The binder covers a patch of the Turicibacter acyl-ACP thioesterase made of a short helix, the proline-containing loop that follows it, and the end of a neighbouring strand. Isoleucines lie among charged, mostly acidic side chains on this surface.

Target sequence: MYQTRGRIRFSEIGEDGRLTLHHLINYFQDCSTFQLEDIGLGTDYFMQQDLAFYILSWQIEINRLPRLGEEIKVGTLIYDCRGMFGYRNYVLFGANDEVLAYANVCGCFLSVKTGSFVKLTIDEIEKYPIEPKWEMTYLPRKIKAPKAEKYMDAIRVSQFQIDTNGHMNNSQYVAIASEYLPAQIQVKQVRVEYKKAAKLGDCLVPTIARQEDIYYVTLCDQELNPYAIVAFQVE

Starting nanobody (VHH): DVQLQASGGGSVQAGGSLRLSCVASQNVFGTGSAGWYRQVPGSQRERVALIYYDDTAYAGSVEGRFTISRDNAKNSIYLQMNNLKPEDSAVYYCRAKFGREYWGQGTQVTVSS

Modelled complex:
């Protein structure tokens, strides 16, 4: 399992002094970005192959979020490449290899030139280190949200939310969605389904629903078509 | 640890057939990449055939003559080698790539004119 080390920074914590959910995703995405760069399958390789990889879903299980200054390790592994889909796990470790959080990601490969889905050849798949998947309960990537109970005021996508691909960074959807949770709430699971990418100047209309111990925050366009569905399972 | 055991090599005249087998001590062929490689003394080991789920790939020199297959119930992969040529003479190694890379001990194939 590829690993990176870090220490929780002041800029990464929320009001409770713990790592925020969207910065947890940033740690995960950075870990896999570094892995791919280190094995020669990074940005230059993807440009030469006319490839992009788009994350379709997250499932994140949280035992506890680390506090400011805690030493951590982030691990990642690729466990499958089937059809146009790629599958990856992430693990956040504390001291003595305590498992703080773990995740499953599903994404897809696309041609940048055509926008069409790409199935990797066996020769391309051989370049990736395929490893045994992390032991966890695997949920479907698609989220069936109940009917919205509240429609919130639109917010506009700002320049600081845009990443190097010209679209809203995947962690920003969770940052926005987290604003609609009750104060002092303990989140034990986050699920995300990405439907379409938001661009600079797009309006996001948050909708909120609750079913049992799950809060659903769907970020929609002005026609109420979703950009992303975020499900928070709470204590 | 995982052990791979290759077998089925031998001597055959040109145009003949052989079937290689590779048995793993654990299930490493089911979800990982698996394949056959061959090596002539003094040369680099070259890839012959790969299998990943239902997808296969072959070296151009063996395409149409060799067929790789997998039996996950027996933790095994196979190489059916038809219309053998003297150029196919080598030690054949099976490989699994799942978490780490595993190699069989090799089995000698000798094709006489």
């Amino acid at each position: 399992m590829y690993q990176t080390r870090g220490r929780i920074r002041f800029s990464e914590i929320g009001e409770d002094g713990r790592l925020t959910l969207h910065h947890l995703i940033n740690y995960f995405q950075d870990c896999s970005t570094f892995q791919l760069e280190d094995i020669g399958l990074g940005t230059d390789y993807f440009m030469q192959q006319d490839l992009a990889f788009y994350i379709l879903s997250w499932q994140i299980e949280i035992n506890r979020l680390p506090r400011l200054g805690e030493e951590i390790k982030v691990g990642t592994l690729i466990y499958d490449c089937r059809g146009m889909f790629g599958y990856r796990n992430y693990v956040l470790f504390g001291a003595n290899d305590e498992v703080l959080a773990y995740a499953n990601v599903c994404g897809c490969f696309l041609s940048v030139k055509t926008g069409s889905f790409v199935k990797l050849t066996i020769d391309e798949i051989e370049k990736y280190p395929i490893e045994p998947k992390w032991e966890m309960t695997y949920l479907p990537r698609k989220i069936k949200a109940p009917k919205a109970e509240k429609y919130m005021d639109a917010i506009r996508v700002s320049q600081f939310q845009i990443d190097t691909n010209g679209h809203m960074n995947n962690s920003q959807y969770v940052a926005i969605a987290s604003e609609y949770l009750p104060a002092q709430i303990q989140v034990k699971q986050v699920r995300v389904e990405y439907k379409k990418a938001a661009k600079l100047g797009d309006c996001l209309v948050p909708t909120i629903a609750r079913q049992e111990d799950i809060y659903y925050v769907t970020l929609c366009d002005q026609e109420l078509n979703p950009y992303a569905i975020v499900a928070f399972q709470v204590e | 640890d995982v052990q791979l055991q290759a077998s089925g090599g031998g001597s055959v005249q040109a145009g003949g057939s052989l079937r290689l087998s590779c048995v793993a001590s654990q299930n490493v062929f089911g979800t990982g990449s698996a394949g056959w490689y061959r090596q002539v003394p003094g040369s680099q080991r070259e890839r012959v055939a790969l299998i990943y789920y239902d997808d296969t790939a072959y070296a151009g020199s063996v395409e149409g003559r060799f067929t790789i297959s997998r039996d996950n119930a027996k933790n095994s992969i196979y190489l059916q080698m038809n219309n053998l040529k003297p150029e196919d003479s080598a030690v054949y190694y099976c490989r699994a790539k799942f978490g780490r890379e595993y190699w069989g001990q090799g089995t000698q194939v000798t094709v006489s004119s």

Every structure and binding effect described here is a computed prediction rather than a measurement. Residues are numbered sequentially along each chain, not by an antibody scheme.

At the start, the nanobody's CDR2 spans the target's strand end (D80 to R82) and helix (I122 to E126), while CDR3 follows the loop from I130 to P132. Binder R47 and R95 form salt bridges with target D123 and E126, respectively. Each candidate is built on the working design, the best so far, and compared with it.

## Candidate 1: K97Q

K97Q, in CDR3, scores far below the starting design. The lysine donates a hydrogen bond to the backbone of target E126. With glutamine, the complex cannot be modelled reliably, so there are no new contacts to interpret. K97 stays.

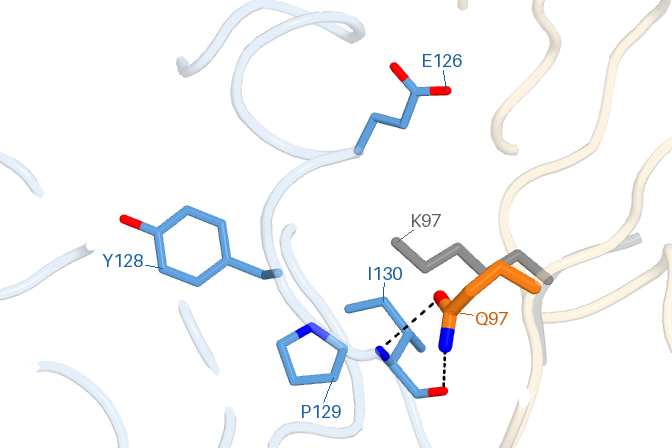
K97Q beside target E126, Y128, P129 and I130, with the old side chain in gray, the new one in orange and target residues in blue. Only one of the repeated predictions is pictured each time, with dashes for its possible hydrogen bonds; the discussion ignores those that don't recur across predictions.

## Candidate 2: G99K

Predicted binding is weaker with G99K in CDR3. The lysine preserves the glycine's main-chain hydrogen bond to target I130 and adds contact with E131 and P132. Elsewhere, binder S33 gains contact with target E126 while L50 loses it, and binder Y53 no longer bonds to target D80. These shifts may outweigh what the side chain adds.

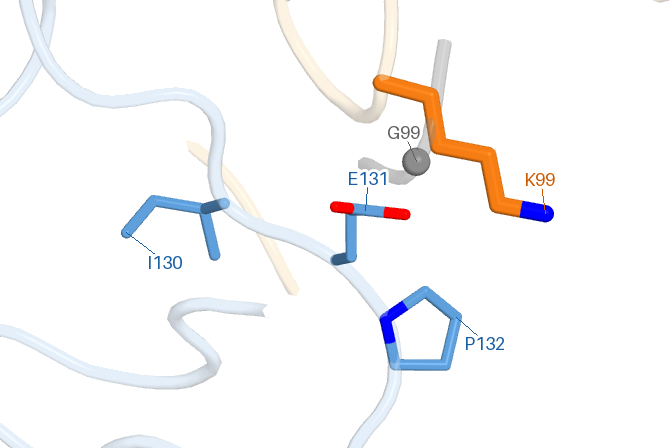
G99K next to target I130, E131 and P132.

## Candidate 3: T31N

T31N, in CDR1, makes predicted binding much stronger and enters the working design. The threonine only grazes target I130, and the asparagine only grazes Y79 and I130. Binder Y52 gains contact with target R82, while binder Y53 loses its hydrogen bond to target D80. These modest differences do not explain so large a gain.

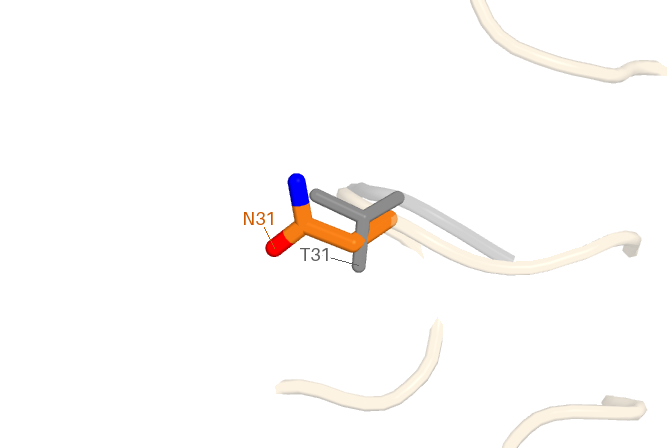
T31N, with no target residue near enough to be drawn.

## Candidate 4: D55N

With D55N in CDR2, predicted binding is reduced. The aspartate forms a salt bridge with target K119, whereas the asparagine merely brushes I122 and I125. The side chains are similar in size and shape, so the missing negative charge is the likely cause. D55 is retained.

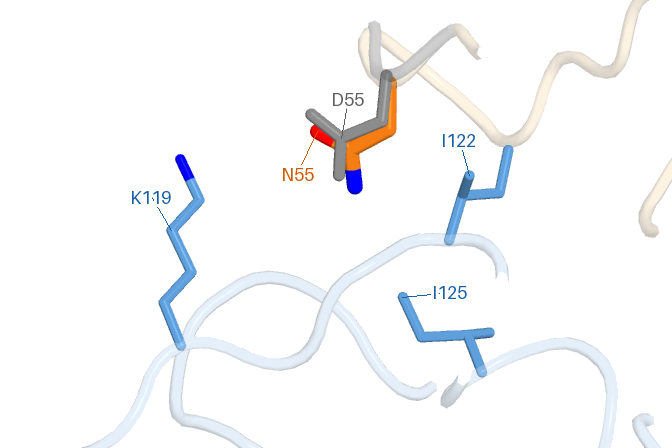
D55N with target K119, I122 and I125.

## Candidate 5: S33T+A57G

S33T+A57G scores above the working design, and both mutations are carried forward. In CDR1, the serine's hydrogen bond to target E126 gives way to threonine resting against that residue. Position 57 in CDR2 has only marginal contact with target I122 before and after, though binder D55 now settles against I122. Threonine's extra methyl group may improve the fit, or glycine may let CDR2 relax, but their effects cannot be separated.

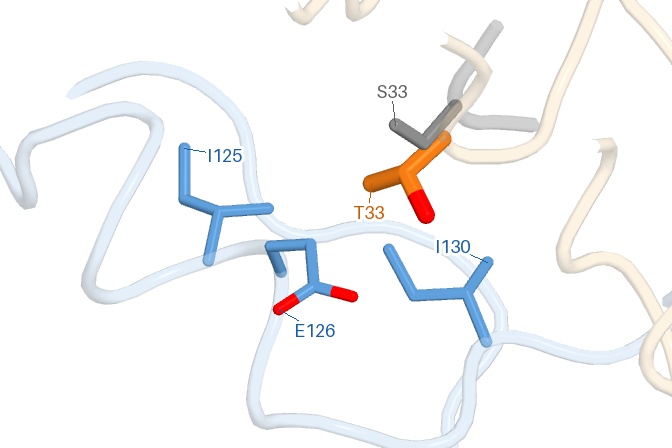
S33T near target I125, E126 and I130.

## Candidate 6: L50F

Predicted binding is much weaker after L50F in CDR2, so leucine stays. Either side chain lies against target I122 and E126. With phenylalanine, binder Y37 gains a hydrogen bond to E126, but binder T33 loses contact with E126 and Y52 with I122. The larger, rigid ring probably crowds its neighbours off the helix.

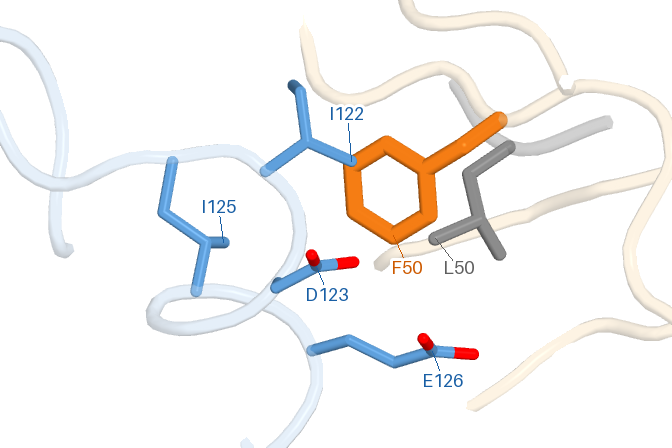
L50F against target I122, D123, I125 and E126.

## Candidate 7: F98Y

F98Y, in CDR3, leaves predicted binding essentially unchanged. Both rings lie along target I130, E131 and P132, and the added hydroxyl finds no hydrogen-bond partner on the target. Aromatic rings generally sit well against proline, and either seems to serve here. The working design keeps F98.

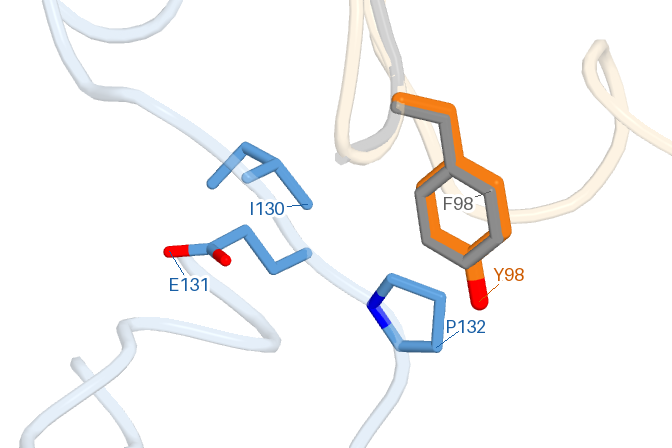
F98Y along target I130, E131 and P132.

## Candidate 8: N31S+T33S+F98Y

N31S+T33S+F98Y scores below the working design and is set aside. S31 lacks the asparagine's faint contact with target Y79, and S33 trades the threonine's close fit against target E126 for a hydrogen bond. Y98 loses contact with target I130, and binder R47 loses a salt bridge to E126. Since F98Y alone is neutral, the CDR1 mutations are the likelier cause.

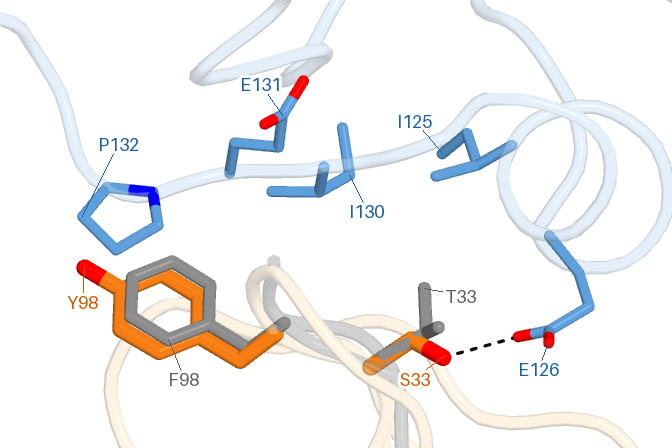
F98Y and T33S with target I125, E126, I130, E131 and P132.

## Candidate 9: K97Q+F98Y+R100G

Predicted binding is improved by K97Q+F98Y+R100G, and all three CDR3 mutations join the working design. Where the lysine bonds to the backbone of target E126, Q97 lies against P129 and bonds to the backbone of I130. Y98 keeps the phenylalanine's contacts, and position 100 has no consistent target contact in either form. On the helix, binder T33 gains contact with target I125, and framework Y37 gains a hydrogen bond to target E126.

K97Q alone scores far below the starting design, so its effect appears to depend on context. Glycine at 100 may let the loop reposition the glutamine, but Y98 or the mutations adopted earlier could also be responsible.

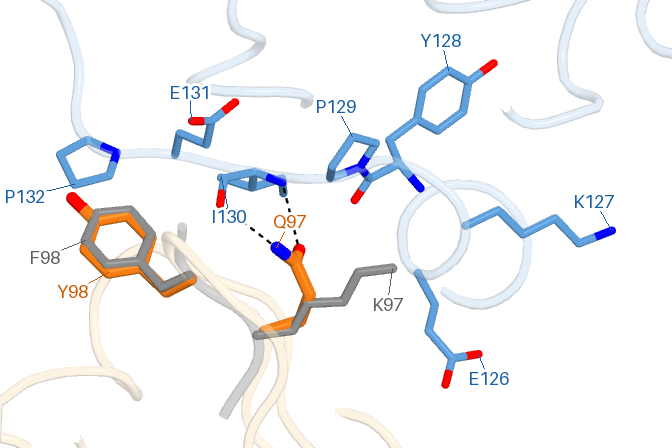
F98Y and K97Q beside the target stretch from E126 to P132.

## Candidate 10: L50F+Y53W

The CDR2 pair L50F+Y53W gives weaker predicted binding and is not kept. W53 leans on target R82 just as the tyrosine does, and F50 adds target I125 to the leucine's contacts. Binder R47 and Q97 also gain contact, but T33 parts from target I125, and binder Y52 from target I122 and I130. This resembles the apparent crowding in candidate 6, although the tryptophan may contribute.

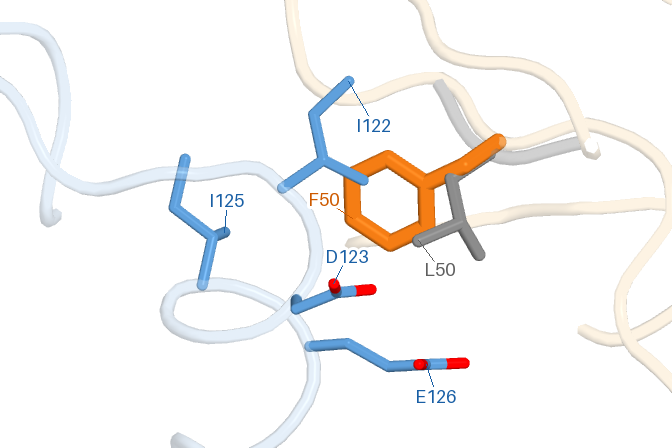
L50F among target I122, D123, I125 and E126.

## Candidate 11: N31S+L50R+Y53L

With N31S+L50R+Y53L, predicted binding is reduced, and the working design stands. R50 stays against target I122 and forms salt bridges with D123 and E126. However, L53 only skims target D80 and R82, binder Y52 also loses contact with R82, and S31 no longer reaches target Y79. The salt bridges may not repay these losses or the cost of stripping water from an arginine, but no single mutation can be blamed.

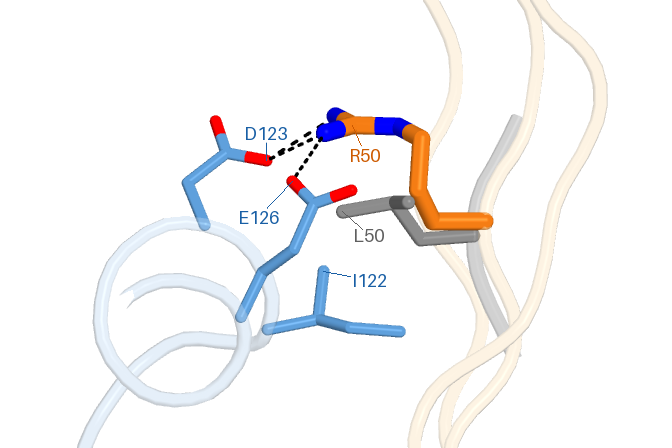
L50R facing target I122, D123 and E126.

## Candidate 12: Y52F+G99R

Y52F+G99R scores far below the working design. In CDR2, Y52 hydrogen-bonds to target D80 and the backbone of C81 while nestling among C81, R82, I122, I125 and I130. Phenylalanine, lacking the hydroxyl, loses those bonds along with the C81 and I130 contacts. R99 keeps the main-chain bond to target I130 and adds contact with P132. The missing hydroxyl is a plausible cause, and candidate 2 suggests that a long basic residue at 99 carries its own cost.

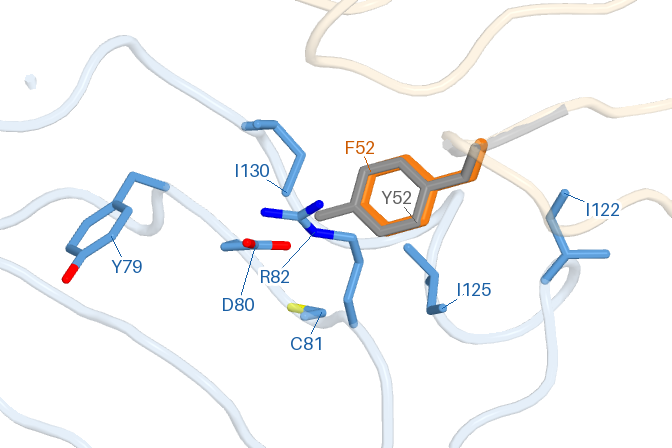
Y52F with target Y79 to R82, I122, I125 and I130.

## Candidate 13: T33S+Y52F

Predicted binding is weaker for T33S+Y52F, and neither mutation is adopted. F52 again keeps contact with target R82, I122 and I125 but cannot hydrogen-bond to D80 or C81. S33 hardly reaches target E126, whereas the threonine fits against both I125 and E126. Either loss could account for the result.

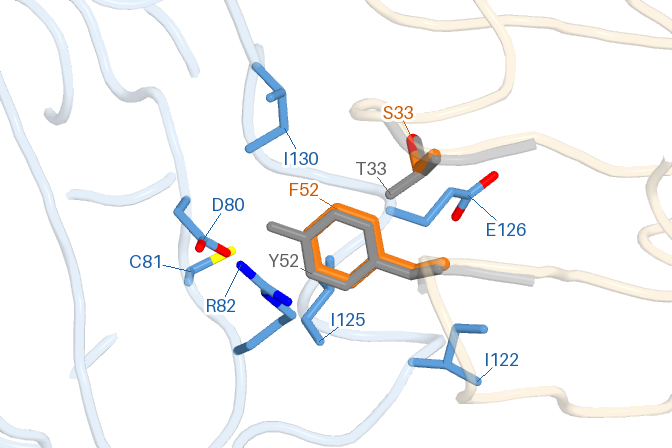
Y52F and T33S with target D80 to R82, I122, I125, E126 and I130.

## Candidate 14: T33S+G57A+Q97K

T33S+G57A+Q97K restores three starting residues, and predicted binding is greatly reduced. K97 returns to the backbone of target E126, giving up the glutamine's hold on P129 and I130. S33 bonds to E126 but leaves target I125, and position 57 stays peripheral. Binder Y37 also loses its bond to E126, and Y52 its contact with I130. The result supports keeping T33, G57 and Q97 as a set, without ranking them.

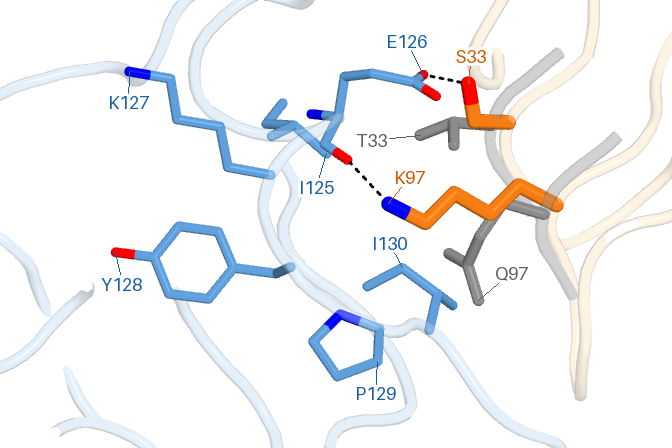
Q97K and T33S beside the target stretch from I125 to I130.

## Candidate 15: Y52W

Y52W scores below the working design. Tryptophan retains the hydrogen bond to the backbone of target C81 and the contacts with C81, I122, I125 and I130, but loses the bond to D80 and the contact with R82. Binder Q97 gains contact with I130. The indole can donate a hydrogen bond, yet apparently cannot replace a hydroxyl that is able to both donate and accept.

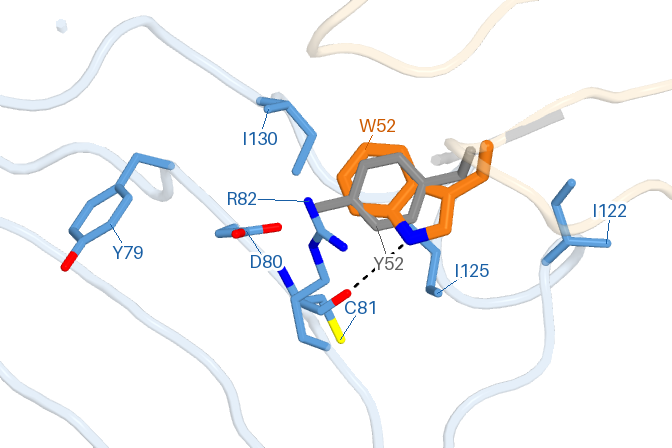
Y52W with target Y79 to R82, I122, I125 and I130.

## The final design

The best design overall is candidate 9, which carries T31N+S33T+A57G+K97Q+F98Y+R100G. Its predicted binding is much stronger than that of the starting nanobody, and its interface is modelled with confidence.

Final sequence: DVQLQASGGGSVQAGGSLRLSCVASQNVFGNGTAGWYRQVPGSQRERVALIYYDDTGYAGSVEGRFTISRDNAKNSIYLQMNNLKPEDSAVYYCRAQYGGEYWGQGTQVTVSS

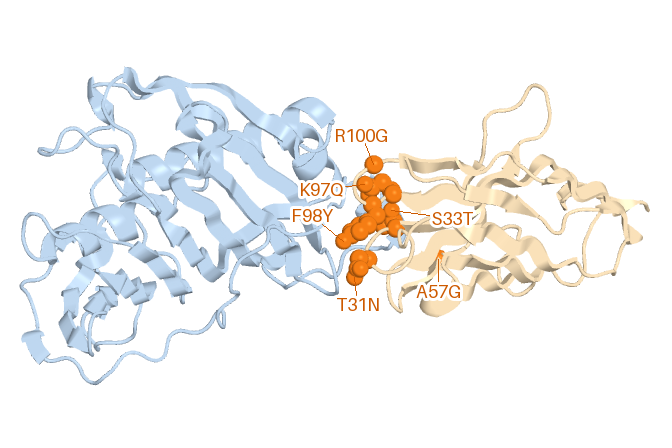
The whole final complex, with the target in pale blue, the binder in pale orange and side chains that differ from the start as orange spheres.

## What this target wants from a binder

Between the target's strand end and helix, the predictions favor tyrosine at binder position 52, with its ring among the isoleucines and its hydroxyl available to D80 and C81. Beside it, binder Y53 covers target R82, and aspartate is preferred to asparagine at 55. Asparagine is strongly favored over threonine at 31, for reasons the contacts do not reveal.

On the helix, the favored design sets binder L50 and T33 against the target's I122, I125 and E126. Binder R47, R95 and Y37 supply charged and polar partners for E126, with R47 also reaching D123. Along the target loop, the predictions favor phenylalanine or tyrosine at 98, glycine at 99 bonding through its backbone to I130, and glutamine at 97, the last only in company with the other adopted mutations.

They argue against phenylalanine at 50, phenylalanine or tryptophan at 52, and long basic residues at 99. Combinations that bring in R50 or restore S33 also score lower. Extra contacts from a larger side chain are a poor guide to predicted binding here, especially when neighbouring residues lose theirs.